# Mutating a minibinder against acylphosphatase

The target is an acylphosphatase from the Bacteroidota/Chlorobiota group.

Target sequence: MSIVNAKIVVSGSVQGVGYRWFADRIARKHELYGFVENRPDGTVFLEVEGERKAVEECVKDLKTGPRSASVTNVAVEWGPPHHLFIAFKIKA

Starting binder: SRQRRLYEHLMRLYRENKRGVKRRARNMSRGALRYVVEAVEAHNRKVDALWAARGSISEAEFARKAALLDIFAGRIRRFLLRFPAD

Folding the sequences together gives this model.
């Protein structure tokens, strides 16, 4: 069993288009814990923890995005779990 | 059976965390309370779903999912311990 942490930055036309709701649905689908938030630079940021394969599948879904978004890049920083999260949360 | 013992263990952890929320509720903000209540109930739903799936997944897969739920029950407990109990 391998729990990992991933910090994910999504770039493109991704704010104001329902991306955080999409990300919440995808993270819950893959049984991931963490959060998603809009960043001041126009990106969407996630930090997630869960099984490595589940995180990889989550990243694939994030690259697609919802129909209203235009995803141009998804950058992932992998790391060991920090054991921080008890649920998945949309931050304002 | 081993699957039943794992299920009963996870249900015990659920009940302990639910009790922990009750003992600490008045010492939490509304946001913190909502967050941990969602976590406790989501964990319980996943435990019930795992038990329901016991005939359609391998014993190894059942045990793997049970181990994950055990880890996350421990995270809920650590979150709760940040708040004083009544």
């Amino acid at each position: 069993m391998s729990i990992v942490n991933a910090k994910i930055v999504v770039s493109g036309s991704v704010q104001g288009v329902g991306y955080r709701w999409f990300a919440d649905r995808i993270a819950r689908k893959h049984e991931l814990y963490g959060f998603v938030e809009n960043r001041p630079d126009g990106t969407v940021f996630l930090e997630v923890e869960g099984e490595r394969k589940a995180v990889e599948e989550c990243v694939k879904d994030l690259k697609t995005g919802p129909r209203s978004a235009s995803v141009t890049n998804v950058a992932v920083e992998w790391g060991p779990p920090h054991h921080l999260f008890i649920a998945f949360k949309i931050k304002a | 059976s081993r699957q039943r013992r794992l299920y009963e263990h996870l249900m015990r952890l659920y009940r302990e965390n639910k009790r922990g929320v009750k003992r600490r509720a008045r010492n939490m903000s509304r946001g913190a309370l909502r967050y941990v209540v969602e976590a406790v109930e989501a964990h319980n739903r996943k435990v019930d779903a795992l038990w329901a799936a016991r005939g359609s997944i391998s014993e190894a897969e059942f045990a793997r999912k049970a181990a994950l739920l055990d880890i996350f029950a421990g995270r809920i407990r650590r979150f709760l311990l940040r708040f004083p109990a009544d």

All structures and binding effects described here are computed, not measured.

## Gly31Glu + Tyr35His + His43Phe + Phe72Gln

With Gly31Glu + Tyr35His + His43Phe + Phe72Gln introduced, the binder's predicted affinity rises sharply. On its third helix, Gln72 rests against target Tyr33 as phenylalanine did, but its amide adds a hydrogen bond to the backbone of target Ile86. On the second helix, His35 still touches target Ile86 and Lys89, while giving up tyrosine's contact with Ala87 and its own bond to that backbone. Binder positions 31 and 43 make no lasting contact before or after.

Elsewhere, binder Arg64 settles against target Glu51, binder Glu38 loses its salt bridge to target Arg28, and binder Arg75 loses a bond to the target's Phe85 backbone. Gln72 is a plausible contributor, though no mutation is isolated. This design becomes the reference, the one that new mutations are made on and compared with.

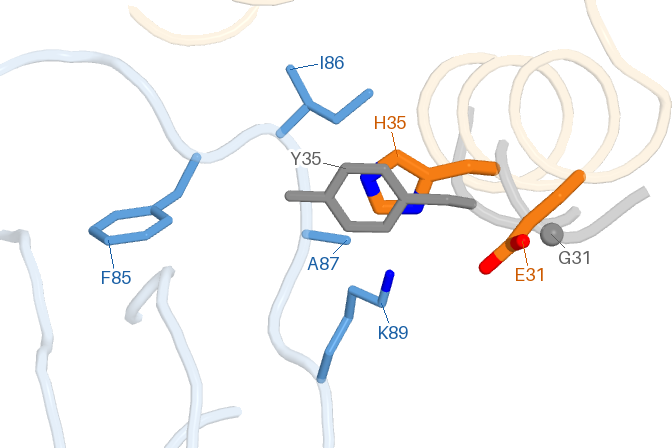
Tyr35His and Gly31Glu near target Phe85, Ile86, Ala87 and Lys89, with old side chains gray, new ones orange and target residues blue. These views use one predicted model apiece and draw its polar contacts as dashes; the discussion ignores those that don't recur across predictions.

## His35Tyr + Ala67Asp + Gln72Arg + Arg75Gln

The His35Tyr + Ala67Asp + Gln72Arg + Arg75Gln variant is predicted to associate with the target about as readily as the reference. Binder Gln75 keeps the hydrogen bond to target His83 but cannot form arginine's salt bridge to Glu49. Binder Arg72 trades its bond to the target's Ile86 backbone for backbone bonds at Glu31 and Glu49. The binder's Tyr35 and Asp67 bond to the target backbone at Ile86 and Met1 respectively, while its Lys46 lets go of target Tyr33. Gains and losses may simply cancel, and the reference stays.

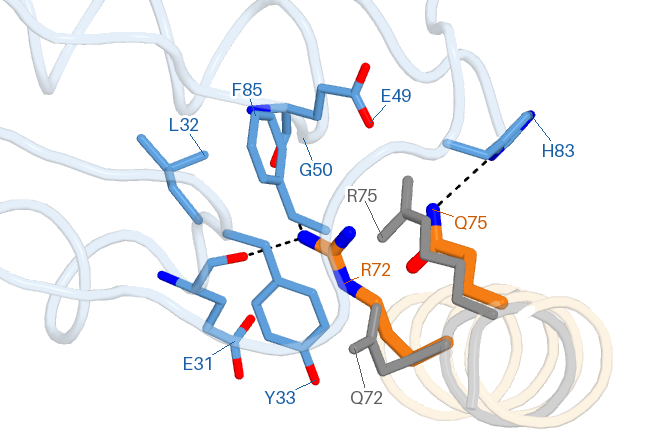
Arg75Gln and Gln72Arg among target residues including Glu31, Tyr33, Glu49 and His83.

## Arg64Leu + Ala67Thr + Gln72Tyr + Arg75Asp

With Arg64Leu + Ala67Thr + Gln72Tyr + Arg75Asp, the binder is expected to hold the target far less firmly. No reliable bound arrangement emerges, so only the old contacts offer clues. Binder Arg64 and Arg75 pair with target Glu51 and Glu49 in the reference. Leucine cannot make a salt bridge, and aspartate would probably be repelled.

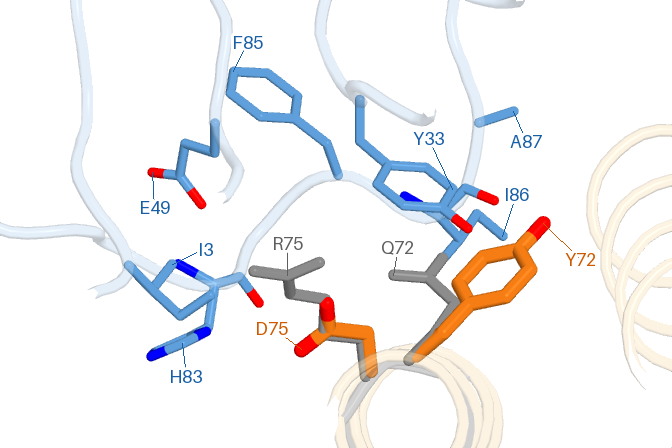
Arg75Asp and Gln72Tyr laid onto the reference pose, near target Tyr33, Glu49, His83 and Ile86.

## His35Glu + Arg64Glu + Gln72Leu

Applied to this binder, His35Glu + Arg64Glu + Gln72Leu is predicted to be highly detrimental to binding. Binder Glu35 does gain a salt bridge to target Lys89. However, binder Glu64 loses the one to target Glu51 and only grazes Met1, which binder Ala67 no longer touches. Binder Leu72 still lies on target Tyr33 but has no polar group for the Ile86 backbone. The new charge pair apparently cannot cover these losses.

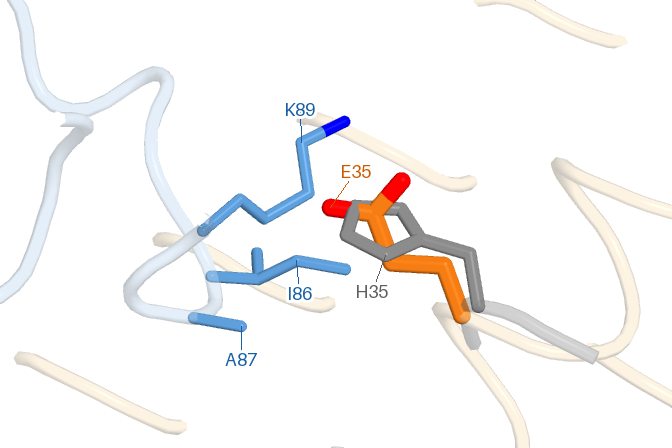
His35Glu beside target Ile86, Ala87 and Lys89.

## Leu68Arg + Arg75Met + Phe79Gln

Introducing Leu68Arg + Arg75Met + Phe79Gln lowers the computed affinity steeply, and leaves the binder's placement uncertain. In the reference, binder Leu68 lies against target Met1 and Glu51, and binder Phe79 against target Ile86. Both become polar, while binder position 75 loses the charged tip that engages target Glu49 and His83. Any of these mismatches could be responsible.

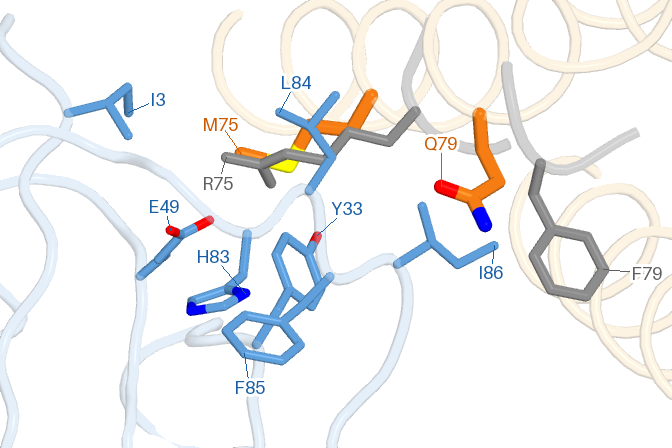
Arg75Met and Phe79Gln with target residues including Glu49, His83 and Ile86.

## Ala67Val

The Ala67Val variant is expected to bind about as readily as the reference. Valine touches target Met1 just as alanine does. Nearby, binder Arg64 picks up contact with Met1, and binder Leu68 slips off target Glu51. There seems to be room for a slightly larger nonpolar group here, but no reward for it, so alanine stays.

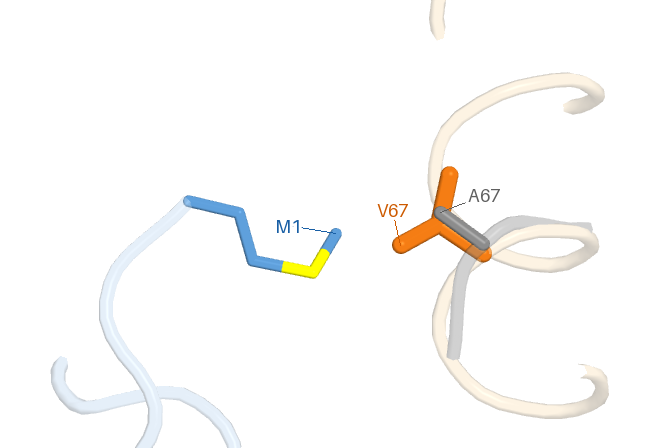
Ala67Val next to target Met1.

## Ala67Glu + Arg78Gln + Phe79Met

With Ala67Glu + Arg78Gln + Phe79Met, the modelled hold on the target is much weaker. Binder Glu67 and Met79 still touch target Met1 and Ile86 respectively, and Gln78 loses only a glancing contact with target His83. Packing also loosens between binder Arg64 and Leu68 and target Glu51, and between binder Arg75 and target His83. Flexible methionine may support the interface less well than a ring, but the contacts don't single out a cause.

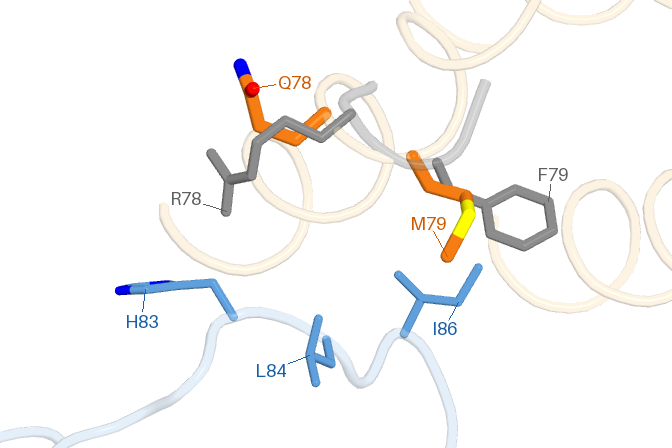
Phe79Met and Arg78Gln near target His83, Leu84 and Ile86.

## Lys46Arg + Arg75Lys + Arg78Met + Phe79Leu

The combination Lys46Arg + Arg75Lys + Arg78Met + Phe79Leu is predicted to harm binding severely, with no dependable model of the complex. Most of these swaps look conservative. Yet they change the shape of the binder groups that hydrogen bond to target Tyr33 (from position 46) and His83 (from 75), and remove the ring against target Ile86. Similar charge or greasiness may not be enough.

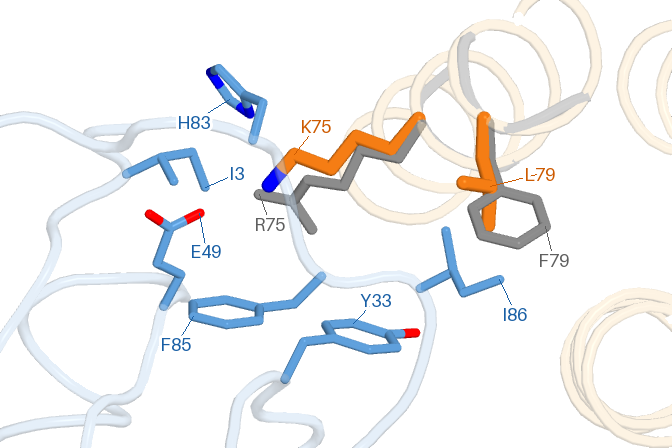
Arg75Lys and Phe79Leu laid onto the reference pose, by target Glu49, His83 and Ile86.

## His35Glu + Ala67Ser + Arg75Lys

Once His35Glu + Ala67Ser + Arg75Lys is in place, predicted affinity falls a long way, and the binder cannot be positioned with confidence. The mutations alter its contacts with target Ile86 and Lys89, with Met1, and with Glu49 and His83. Both His35Glu and Arg75Lys have appeared in other designs predicted to bind poorly, so either is a suspect.

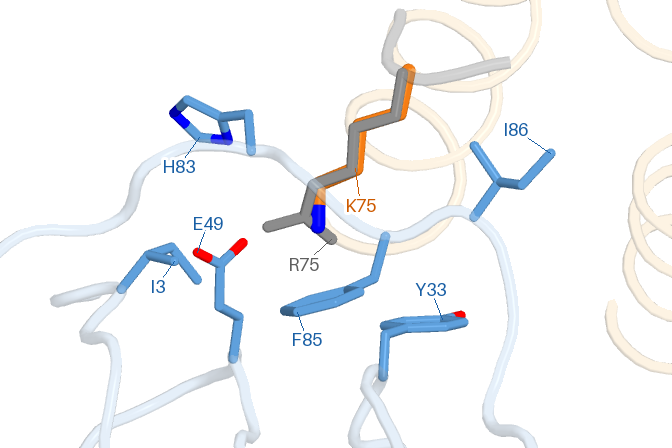
Arg75Lys amid target residues including Tyr33, Glu49 and His83.

## Arg64Gln + Lys65Asn + Arg75His + Ile76Val

The Arg64Gln + Lys65Asn + Arg75His + Ile76Val variant is computed to associate far less readily than the reference. Its binding geometry is unresolved. In the reference, binder Arg64, Lys65 and Arg75 form salt bridges with target Glu51, Glu31 and Glu49 respectively, and their replacements are shorter and largely uncharged. That probably leaves this acidic surface poorly matched, while valine offers target Ile86 less to lean on.

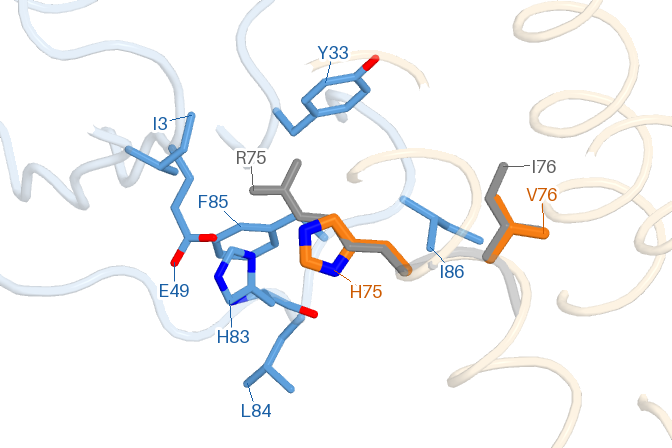
Arg75His and Ile76Val laid onto the reference pose, near target Glu49, His83 and Ile86.

## Glu16Arg + Ala42Glu + Phe79Tyr

With Glu16Arg + Ala42Glu + Phe79Tyr, the binder is predicted to hold the target more firmly. Binder Tyr79 keeps a ring against target Ile86 and adds a hydroxyl. Binder Glu42 brushes target Arg28, which alanine does not steadily reach, and might attract it weakly. Position 16, on the binder's first helix, stays out of contact. These small changes don't clearly explain the gain, but all three mutations pass into the new reference.

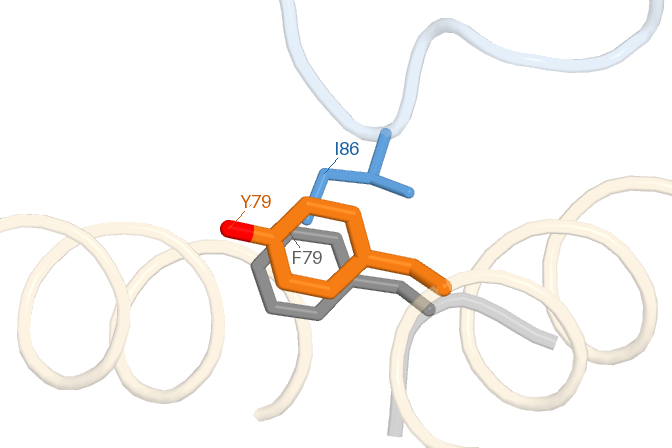
Phe79Tyr against target Ile86.

## Ala39Val + Ile76Val + Arg78Asn + Arg82Val

In this binder, Ala39Val + Ile76Val + Arg78Asn + Arg82Val is expected to be very damaging to binding, and no trustworthy pose is found. Binder Ala39 and Ile76 meet target Ile86 from different helices, so enlarging one and shrinking the other may distort the niche it sits in. The two binder arginines only skim target His83 and Leu84, though their replacements are also less suited to a helix.

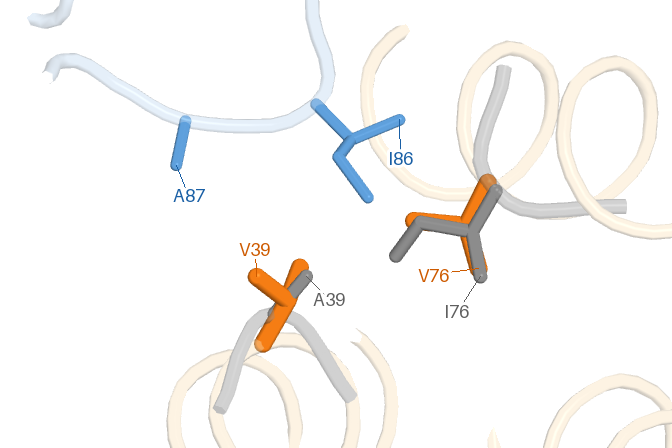
Ala39Val and Ile76Val around target Ile86 and Ala87.

## Ala39Gly + Lys46Asp + Leu68His + Arg78Val

With Ala39Gly + Lys46Asp + Leu68His + Arg78Val introduced, the expected affinity drops heavily. The model settles on no clear docking arrangement. Glycine removes the binder's methyl group from beside target Ile86 and may loosen the helix. Aspartate is probably too short to copy binder Lys46's bond to target Tyr33, and histidine puts a polar ring where leucine meets target Met1 and Glu51.

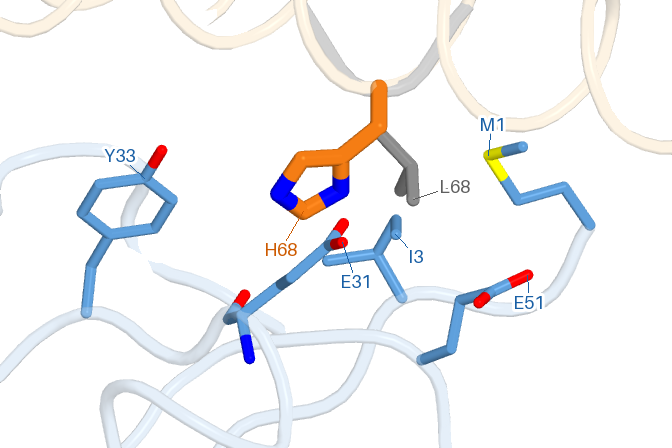
Leu68His laid onto the reference pose, near target Met1, Ile3 and Glu51.

## Lys46Trp + Arg75Trp + Arg82Met

The Lys46Trp + Arg75Trp + Arg82Met variant is predicted to engage the target much less readily, with no convincing bound structure. Bulky rings replace the slender, charged binder side chains that reach target Tyr33, Glu49 and His83. Crowding and lost polar bonds are both plausible causes. Binder Arg82, which only brushes target Leu84, has less to lose.

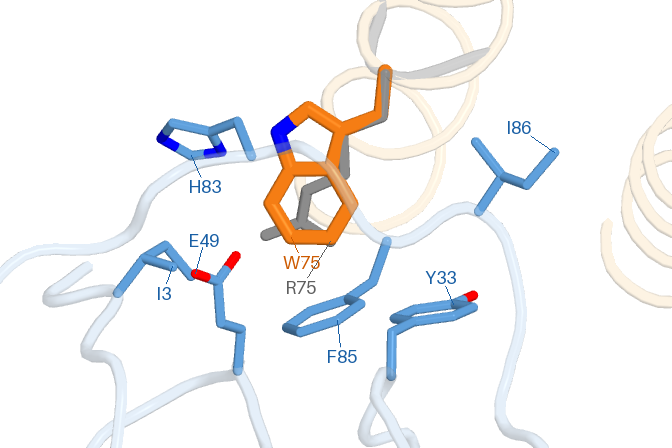
Arg75Trp laid onto the reference pose, beside target Tyr33, Glu49 and His83.

## Ala39Leu + Leu68Ile + Ile76Asp

Carrying Ala39Leu + Leu68Ile + Ile76Asp, the binder has a far weaker computed grip, and where it would sit is unclear. Binder Asp76 would bring a charge against the nonpolar target Ile86, and Leu39 could crowd the same spot. The subtler Leu68Ile reshapes the binder surface facing target Met1 and Glu51, but its effect can't be separated.

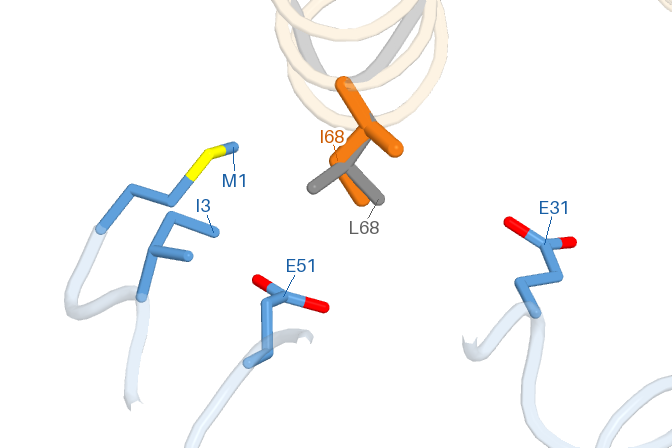
Leu68Ile laid onto the reference pose, by target Met1, Ile3 and Glu51.

## Arg75Lys

Applied alone, Arg75Lys is predicted to be strongly detrimental to binding. Lysine still lies against target His83, but loses both the hydrogen bond to it and the salt bridge to target Glu49. Arginine's longer reach and broad guanidinium group likely let it serve both partners at once, which positive charge alone does not achieve. This mutation could account for the two earlier designs containing it. Glutamine, tolerated here alongside other changes, kept the His83 bond.

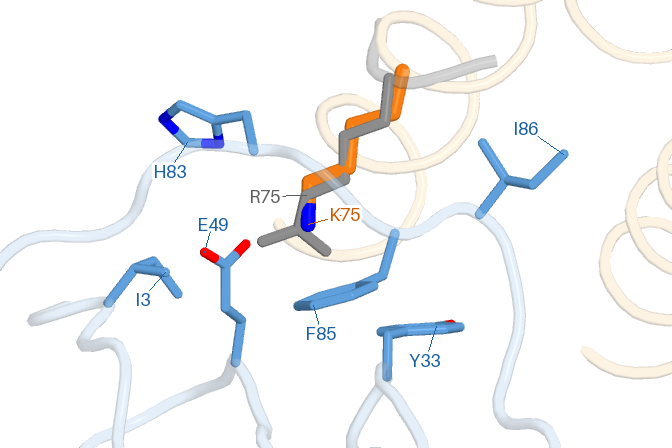
Arg75Lys with target residues including Glu49, His83 and Phe85.

## Ile76Trp

With Ile76Trp introduced, the modelled affinity plunges, and no credible complex is obtained. The binder's isoleucine nestles against target Ile86. Tryptophan is also hydrophobic but much larger, so the likely problem is that it does not fit.

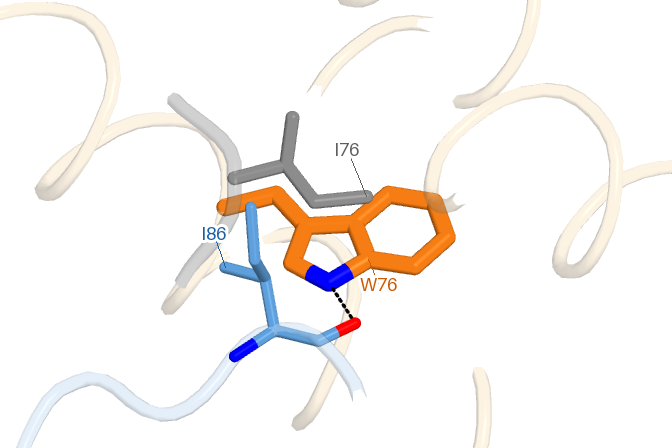
Ile76Trp beside target Ile86.

## Tyr79His

The Tyr79His variant is predicted to associate with the target more readily than the reference. Histidine lies against target Ile86 as tyrosine does, so the contacts don't explain the improvement. A compact, partly polar ring may suit this spot, but that is an inference. His79 is carried forward in the new reference.

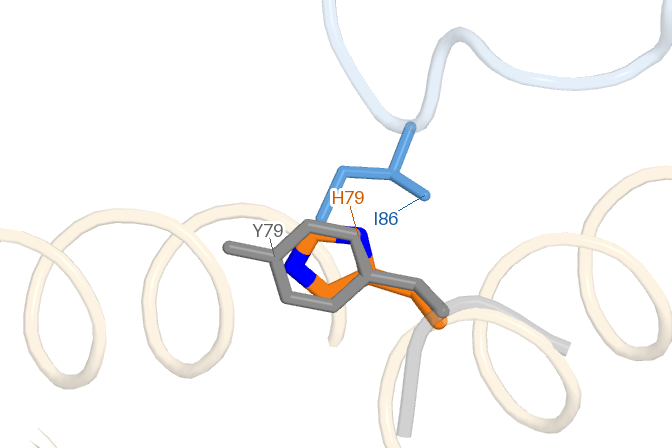
Tyr79His next to target Ile86.

## His35Asn + Lys46Tyr + Leu68Lys

With His35Asn + Lys46Tyr + Leu68Lys, the binder is expected to hold the target far more loosely, and its position is left in doubt. It gives up the ring touching target Ile86 and Lys89, the amine bonded to Tyr33, and the leucine against Met1 and Glu51. Lysine might seem a good partner for target Glu51, but any attraction apparently fails to offset the other changes.

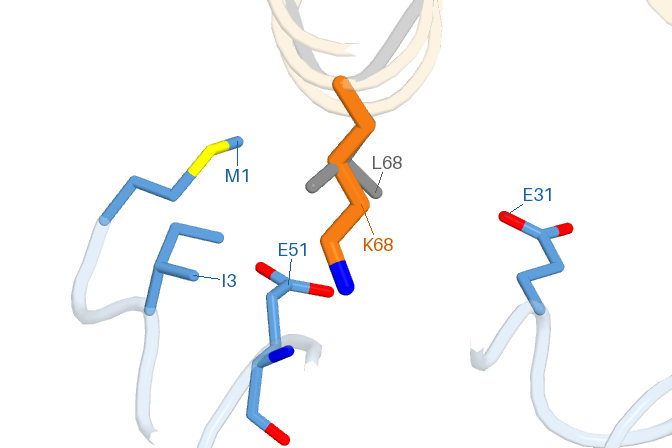
Leu68Lys laid onto the reference pose, near target Met1, Glu31 and Glu51.

## What this target wants from a binder

The best design overall is the one made by Tyr79His. It differs from the start by Glu16Arg + Gly31Glu + Tyr35His + Ala42Glu + His43Phe + Phe72Gln + Phe79His, has a confidently modelled interface, and is predicted to bind far better.

Final binder: SRQRRLYEHLMRLYRRNKRGVKRRARNMSREALRHVVEAVEEFNRKVDALWAARGSISEAEFARKAALLDIQAGRIRRHLLRFPAD

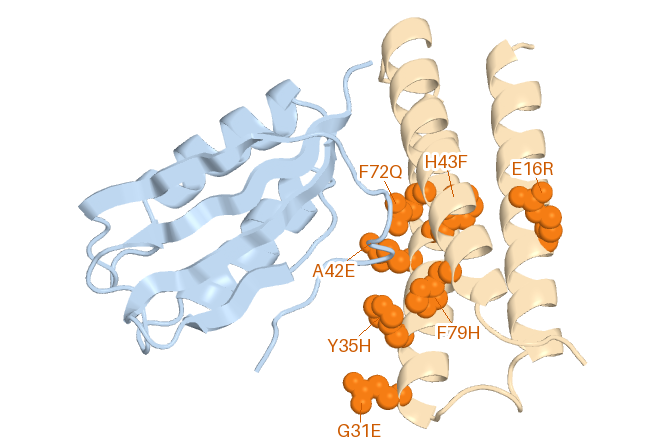
The whole final complex, with the target pale blue, the binder pale orange and side chains that differ from the start as orange spheres.

The predictions favor a snug niche for the target's loop residue Ile86, built from binder His35, Val36, Ala39, Ile76 and His79. Position 79 does well with a ring, with histidine the best of those tried. At binder position 72, the favored glutamine both rests on target Tyr33 and bonds to the backbone of Phe85 and Ile86.

They also favor long, basic side chains facing the target's glutamates: binder Arg75 for Glu49 and neighboring His83, Arg64 for Glu51, and Lys65 for Glu31. Binder Lys46 bonds to target Tyr33, while the nonpolar Ala67, Leu68 and Ile71 cover target Met1 and Ile3. Valine serves equally well at binder position 67.

The clearest things to avoid are lysine at binder position 75 and tryptophan at 76, each very costly on its own in the predictions. Removing the charge at 64, replacing Ala39, Lys46 or Leu68, and dropping the ring at 79 also look unfavorable, although those changes appear only in combinations.